# Designing a minibinder against PilT

The target is the bacterial twitching motility protein PilT.

Target sequence: MKLLLDTHTFLWLDGSPEQLSPVALSACEESGNQLYLSVVSAWEIQIKHQINRLQLDVPLDKMIQGQRFTNDLNILSVELHHIYMLQQLPLHHNDPFDRLLIAQAKAEHMQLVSADGRFEPYLVDVIW

Starting binder sequence: STPAERKLLAEVIAELLRQLTNLMIIVIRNADSDDEDEKDELKEEFDKLADELQEYIDEMKEKYPDNQDIQDQLEVAKVLKEERQRYIYSQ

This is the structural model for those sequences.
Amino acid sequence: MKLLLDTHTFLWLDGSPEQLSPVALSACEESGNQLYLSVVSAWEIQIKHQINRLQLDVPLDKMIQGQRFTNDLNILSVELHHIYMLQQLPLHHNDPFDRLLIAQAKAEHMQLVSADGRFEPYLVDVIW
Amino acid sequence: STPAERKLLAEVIAELLRQLTNLMIIVIRNADSDDEDEKDELKEEFDKLADELQEYIDEMKEKYPDNQDIQDQLEVAKVLKEERQRYIYSQ
Repeated sequence: MKLLLDTHTFLWLDGSPEQLSPVALSACEESGNQLYLSVVSAWEIQIKHQINRLQLDVPLDKMIQGQRFTNDLNILSVELHHIYMLQQLPLHHNDPFDRLLIAQAKAEHMQLVSADGRFEPYLVDVIW
Repeated sequence: STPAERKLLAEVIAELLRQLTNLMIIVIRNADSDDEDEKDELKEEFDKLADELQEYIDEMKEKYPDNQDIQDQLEVAKVLKEERQRYIYSQ
């Protein structure tokens, strides 16, 4: 399965894996699954760190490098077909980063790994 | 693609990202604010910067009309700008 991590799931997987549900952790550790982090989540982390709304103990590039080595983490870029999917989404959710993640998950047929219940109205596949 | 084409694309992407980041900082500050006068000021600043980004997009579309990689990035930036505009005005 292709698994798209939301921002909190990535931060927990890297620094606090006990915060993942048993299901989410098992899915992330399954060798048959492919893990993805969107550049959208990387962008969210960098912005929030820059404006002091998120503290990082390790630089983000080192966090990502470590996860690429440990878990074969893939980086998902933003593509035009993600943008076209974003324009089709109903307005159920106002978080500016989450709507693009949902669009990417739907366009790429990925399962979203997230504890956030607000994704459910979009009919995206969610693991937790 | 040639080294010159890759460098040009990277420069366009870097400028788009710089401007989009400034817009997103305003969105986050607006969402965190409880002060309606501050929220109105942030919306005005957003509109100014969004217009500047659209001017850059229009300029690059005219300057590089046959460069599909640049055109694709300009379209991505335009849609992300419009999504943030919709979000900030819903607040």

Every structure and outcome here is computed, and none is measured in an assay.

## 1. Leu17Val

With Leu17Val, predicted binding is about unchanged relative to the starting design. Leu17, in the binder's first helix, rests against target Trp43, while the shorter valine makes no lasting contact with the target. That contact appears to contribute little. The starting sequence remains the working design, on which each variant is built until a better one replaces it.

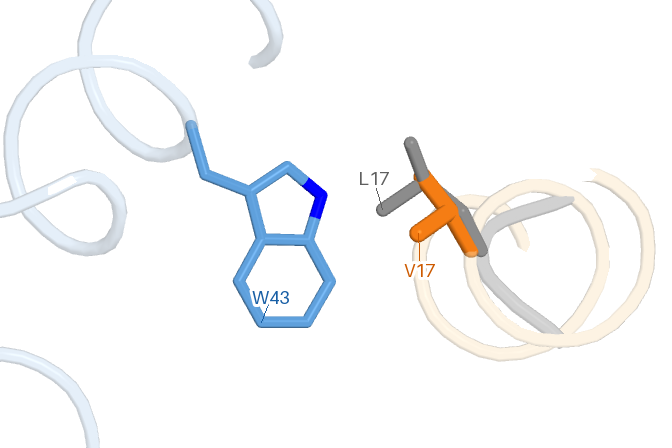
Leu17Val beside target Trp43, with the old side chain in gray, the new one in orange and the target in blue. Only one of the repeated predictions is pictured each time, with dashes for its possible hydrogen bonds; the description keeps to bonds found in a majority of the models.

## 2. Ile25Leu

Following Ile25Leu, the binder is predicted to bind more weakly. Ile25, in helix 1, lies against target Ile51. The variant has no reliably placed structure, so contacts cannot explain the loss, though the different branching of leucine may fit less well. Ile25 stays.

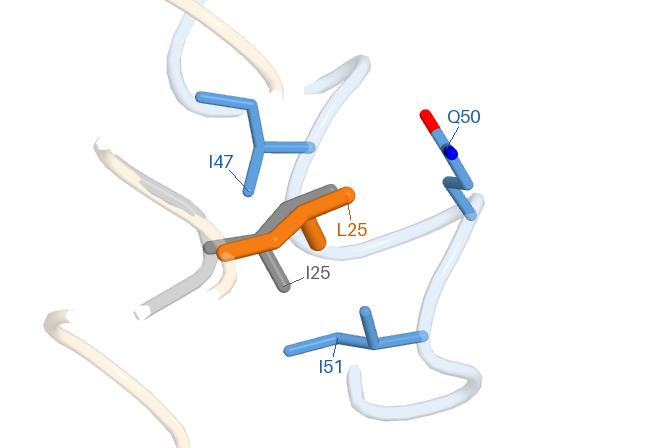
Ile25Leu with target Ile47, Gln50 and Ile51.

## 3. Leu17Gln

Modelled binding, given Leu17Gln, stays about level. The polar glutamine gives up the contact with target Trp43, and elsewhere binder Val76 picks up target Leu80. This again suggests that position 17 need not supply a hydrophobic contact. The working design keeps leucine.

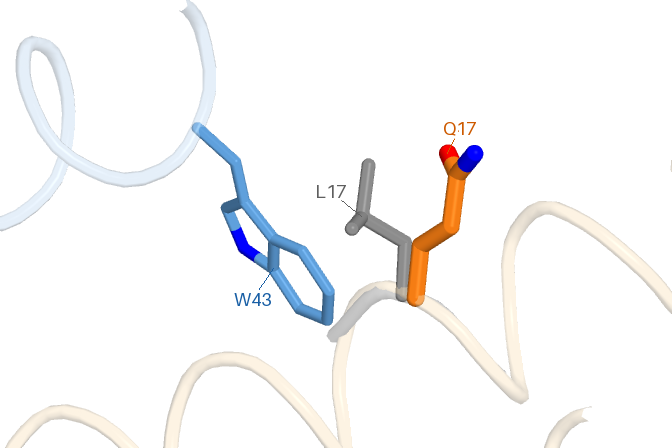
Leu17Gln next to target Trp43.

## 4. Glu75Tyr

With Glu75Tyr, predicted binding improves on the working design. Glu75, in binder helix 3, touches only target Leu80. Tyrosine keeps that contact, reaches target Ile83 and Tyr84, and hydrogen bonds to target Gln87. The gain could come from these additions or from taking a charge off a largely hydrophobic patch. The swap is carried forward.

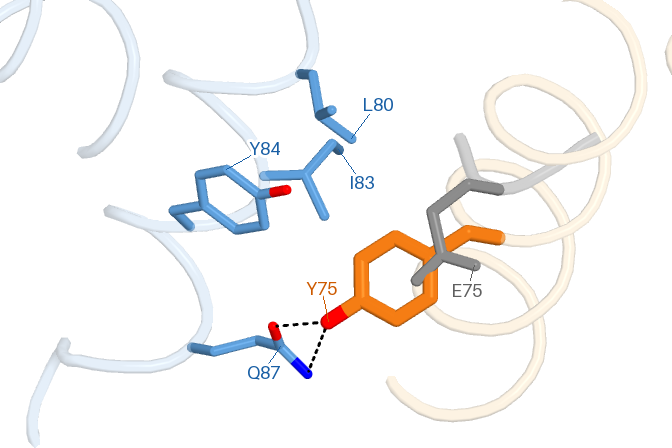
Glu75Tyr with target Leu80, Ile83, Tyr84 and Gln87.

## 5. Arg84Phe

Following Arg84Phe, the binder is expected to bind more strongly. Arg84, in helix 3, leans on target Pro96 and hydrogen bonds to its backbone. Phenylalanine loses the bond but keeps the packing. An aromatic ring sits well against proline, and it probably avoids the cost of stripping water from a charged group. Phe84 joins Tyr75 in the working design.

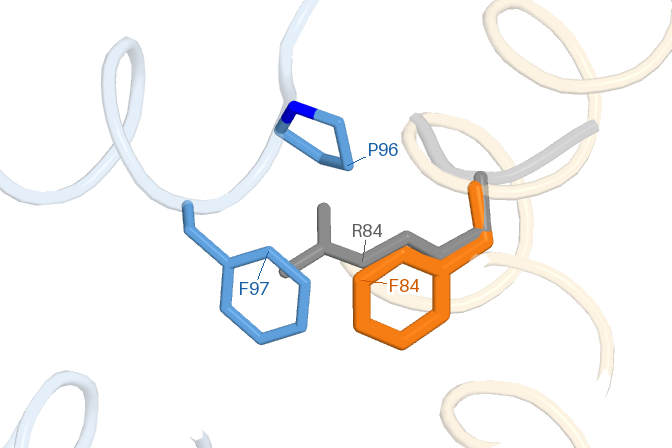
Arg84Phe beside target Pro96 and Phe97.

## 6. Tyr75Glu

Computed binding drops with the reversal Tyr75Glu. Contacts with target Ile83 and Tyr84 disappear along with the hydrogen bond to Gln87, leaving glutamate against target Leu80. New contacts made by binder Val76 and Glu83 do not make up the difference. Tyrosine is thus favored over glutamate with Phe84 present too, and it is retained.

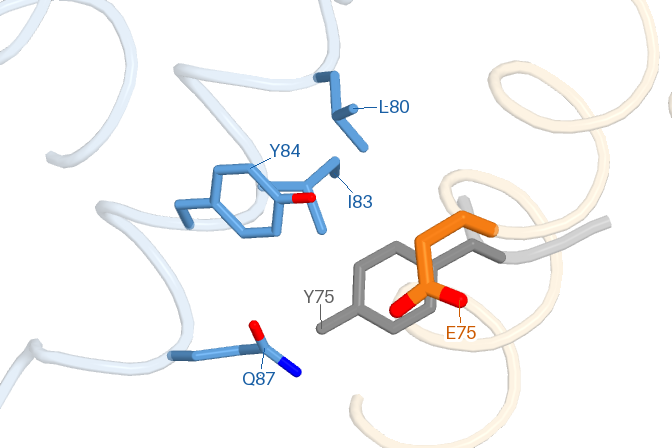
Tyr75Glu with target Leu80, Ile83, Tyr84 and Gln87.

## 7. Leu20Ile

For Leu20Ile, predicted binding is much the same as in the working design. Either side chain at this helix 1 position meets target Trp43, so the site seems indifferent to branching. Added packing by binder Thr21 and Tyr75 brings no clear benefit, and the swap is not kept.

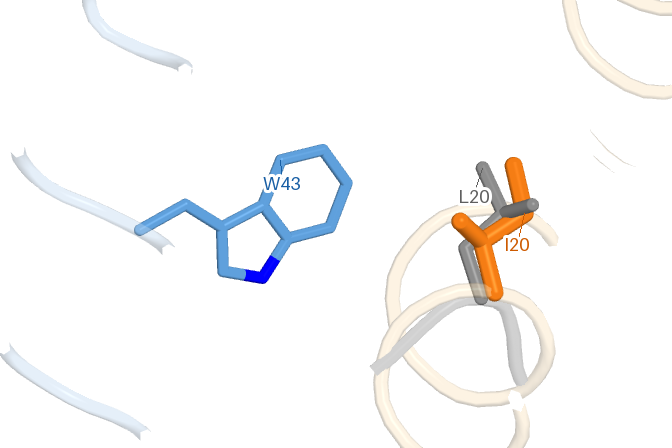
Leu20Ile next to target Trp43.

## 8. Asp72Tyr

Following Asp72Tyr, the binder is predicted to bind far more weakly. Both residues touch target Leu80 from binder helix 3, so the contacts do not account for so large a loss. The ring may be too bulky here; a hydrophobic neighbor is no guarantee that an aromatic residue will fit. Asp72 stays.

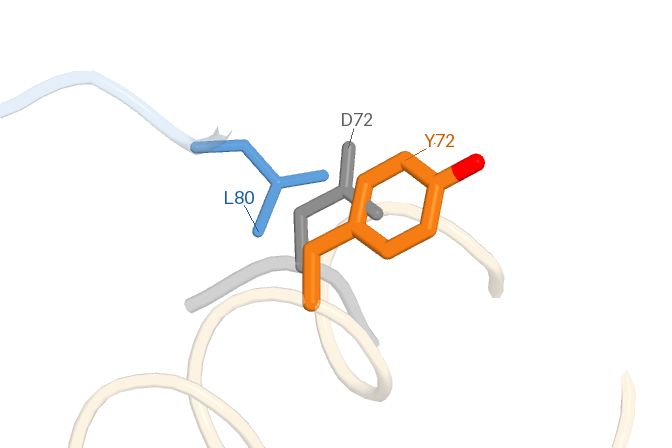
Asp72Tyr beside target Leu80.

## 9. Leu17Asn

Modelled binding, given Leu17Asn, holds roughly level. Asparagine touches target Trp43, as leucine does. Valine, glutamine and asparagine all fare alike with or without this contact, which suggests a permissive position. The working design is unchanged.

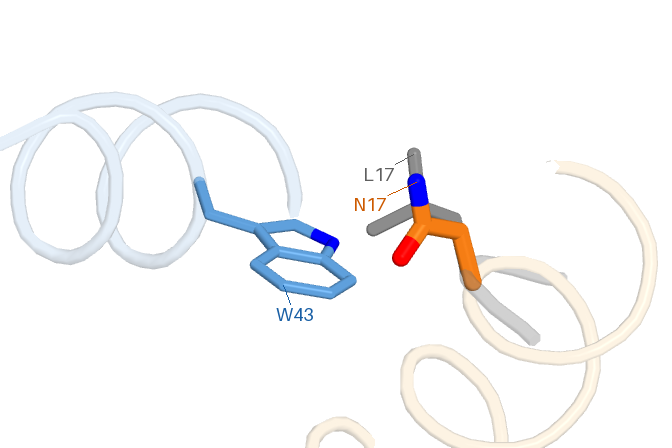
Leu17Asn with target Trp43.

## 10. Leu20Val

With Leu20Val, predicted binding remains close to that of the working design. The smaller valine still reaches target Trp43, while binder Thr21 adds packing against that ring and binder Tyr75 against target Leu80. A modest aliphatic side chain appears sufficient, but it offers no advantage, and Leu20 stays.

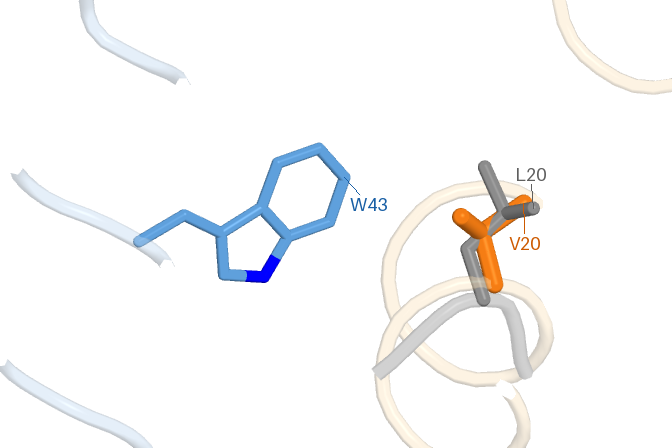
Leu20Val beside target Trp43.

## 11. Glu83Arg

Following Glu83Arg, the binder is expected to bind much more weakly. Glu83, in helix 3, contacts target Leu86 and forms a salt bridge with target Arg99. Arginine instead puts a positive charge against Arg99, and turning attraction into repulsion is the likely cause of the loss. Binder Tyr75 also loses its hydrogen bond to target Gln87, and binder Arg86 its contact with target Leu91. Glu83 is retained.

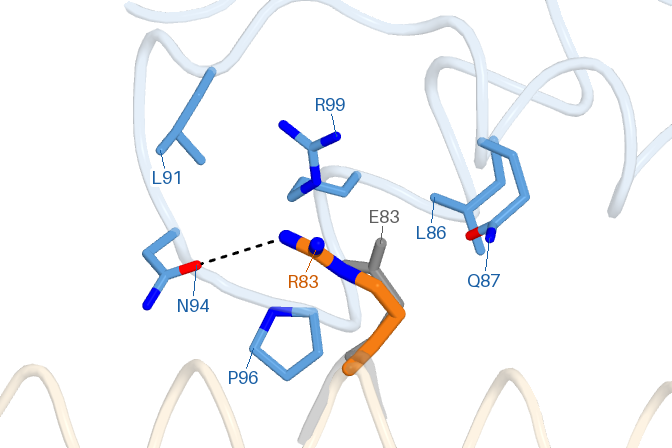
Glu83Arg among target Leu86, Gln87, Leu91, Asn94, Pro96 and Arg99.

## 12. Met24Gln

Computed binding falls with Met24Gln. Met24, in binder helix 1, nestles against target Trp43, Ile47 and Phe97, and glutamine keeps only the last two. Although similar in length, it brings a polar amide that probably suits this hydrophobic cluster less well than methionine's flexible thioether. Met24 stays.

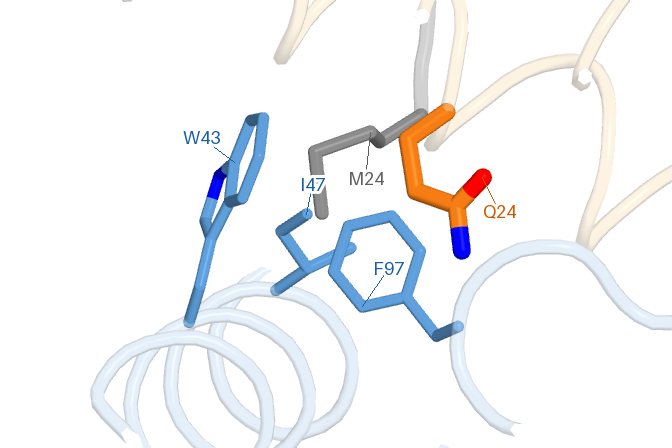
Met24Gln with target Trp43, Ile47 and Phe97.

## 13. Tyr75Val

For Tyr75Val, predicted binding is about equal to that of the working design. Valine touches only target Leu80, giving up Ile83, Tyr84 and the hydrogen bond to Gln87, while binder Glu83 gains packing against target Pro96 and Arg99.

Glutamate at position 75 makes much the same contacts as valine yet fares worse. The benefit of tyrosine therefore seems to owe more to removing the charge than to its extra contacts. The working design keeps Tyr75.

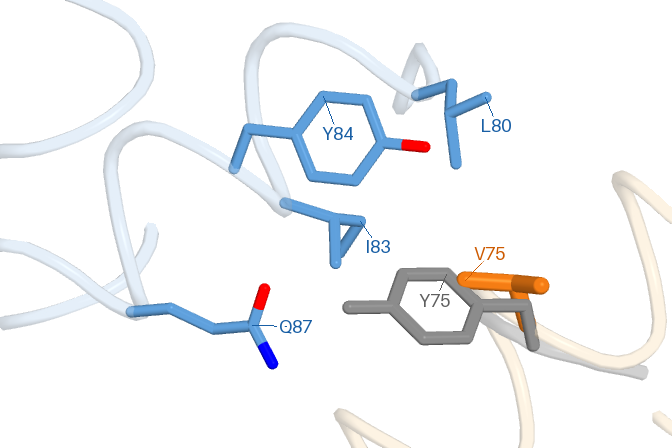
Tyr75Val with target Leu80, Ile83, Tyr84 and Gln87.

## 14. Ile28Tyr

Following Ile28Tyr, the binder is predicted to bind more strongly. Both side chains reach from helix 1 to target Ile47, Lys48, Ile51 and Phe97, and the larger ring may cover this mostly nonpolar surface more fully. Other contacts adjust too: binder Met24 trades target Trp43 for Pro96, binder Leu80 gains target Trp43, and binder Tyr75 gains target Leu80. Tyr28 enters the working design.

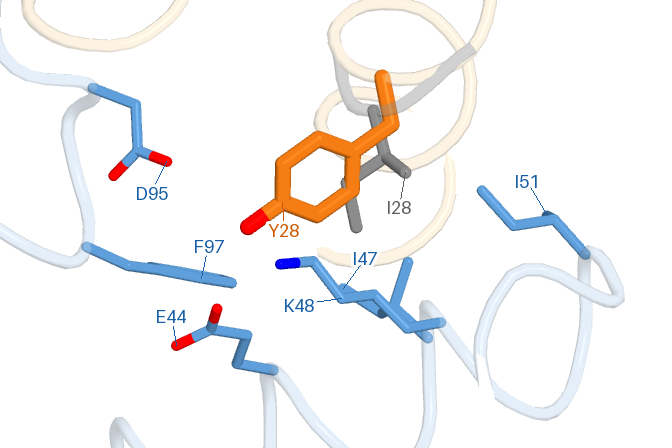
Ile28Tyr among target Glu44, Ile47, Lys48, Ile51, Asp95 and Phe97.

## 15. Val79Trp

Modelled binding, given Val79Trp, drops. Valine and tryptophan both contact target Ile83 and Gln87 from binder helix 3, and binder Tyr28 and Glu83 even gain contacts. The contacts leave the loss unexplained, though the large indole may crowd a site that valine already fills. Val79 stays.

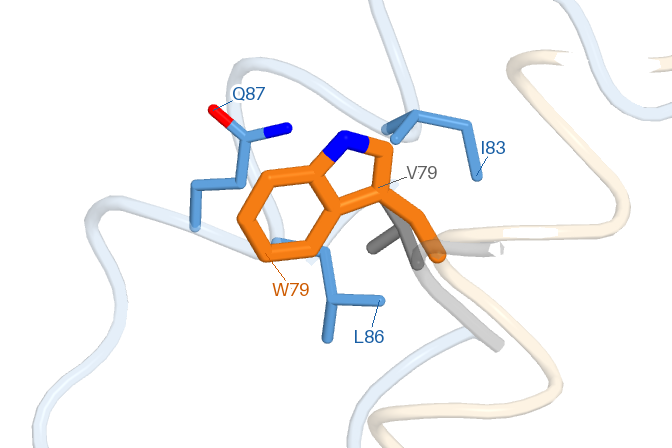
Val79Trp with target Ile83, Leu86 and Gln87.

## 16. Tyr28Lys

With Tyr28Lys, predicted binding deteriorates sharply relative to the working design. Lysine leaves the patch formed by target Ile47, Lys48, Ile51 and Phe97, instead making a salt bridge with target Glu79 and touching target Leu80. Binder Thr21, Met24 and Ile25 each lose packing, which points to a shifted pose. A positive charge is probably unwelcome among hydrophobic residues and beside target Lys48, and the new salt bridge does not compensate. Tyr28 is retained.

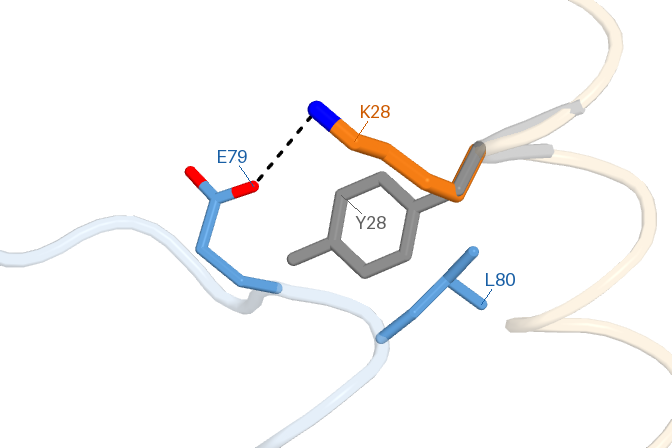
Tyr28Lys with target Glu79 and Leu80, the old binder overlaid on the new pose.

## The final design

The best design combines Ile28Tyr + Glu75Tyr + Arg84Phe. Its predicted binding is far better than that of the starting design, and its interface is modelled with confidence.

Final binder sequence: STPAERKLLAEVIAELLRQLTNLMIIVYRNADSDDEDEKDELKEEFDKLADELQEYIDEMKEKYPDNQDIQDQLYVAKVLKEEFQRYIYSQ

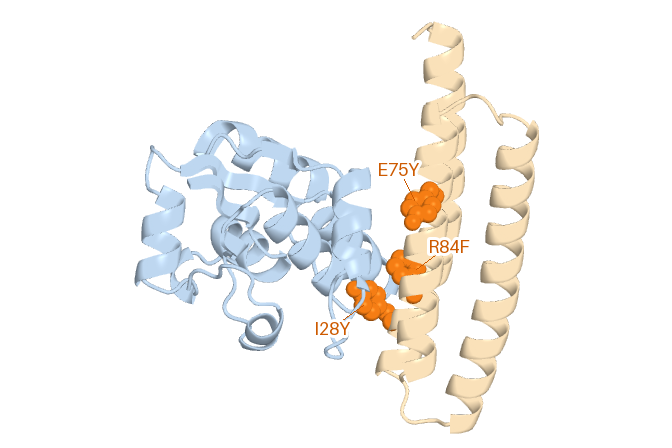
The whole final complex, with the target in pale blue, the binder in pale orange and the side chains that differ from the start as orange spheres.

## What PilT wants from a binder

Along binder helix 1, the predictions favor hydrophobic cover for target Ile47, Ile51 and Phe97: methionine over glutamine at 24, isoleucine over leucine at 25, and tyrosine at 28. Positions 17 and 20, beside target Trp43, are more forgiving, with 17 accepting polar residues and 20 each aliphatic residue tried.

Along helix 3, they favor an uncharged residue at 75, whether tyrosine or valine, and glutamate at 83 to pair with target Arg99. At 84 they favor phenylalanine, which in the final model meets target Trp43, Pro96 and Phe97.

The final model also has binder Thr21 hydrogen bonding to target Trp43, binder Asp32 pairing with target Arg53, and binder Tyr87 lying on the target loop from Asn94 to Pro96. No variant tests these positions.

The predictions argue most strongly against lysine at binder position 28, arginine at 83 and tyrosine in place of Asp72, and also against tryptophan in place of Val79. Overall, they favor keeping charge off the target's hydrophobic patches, complementing its Arg99, and using aromatic bulk only at the sites that accept it.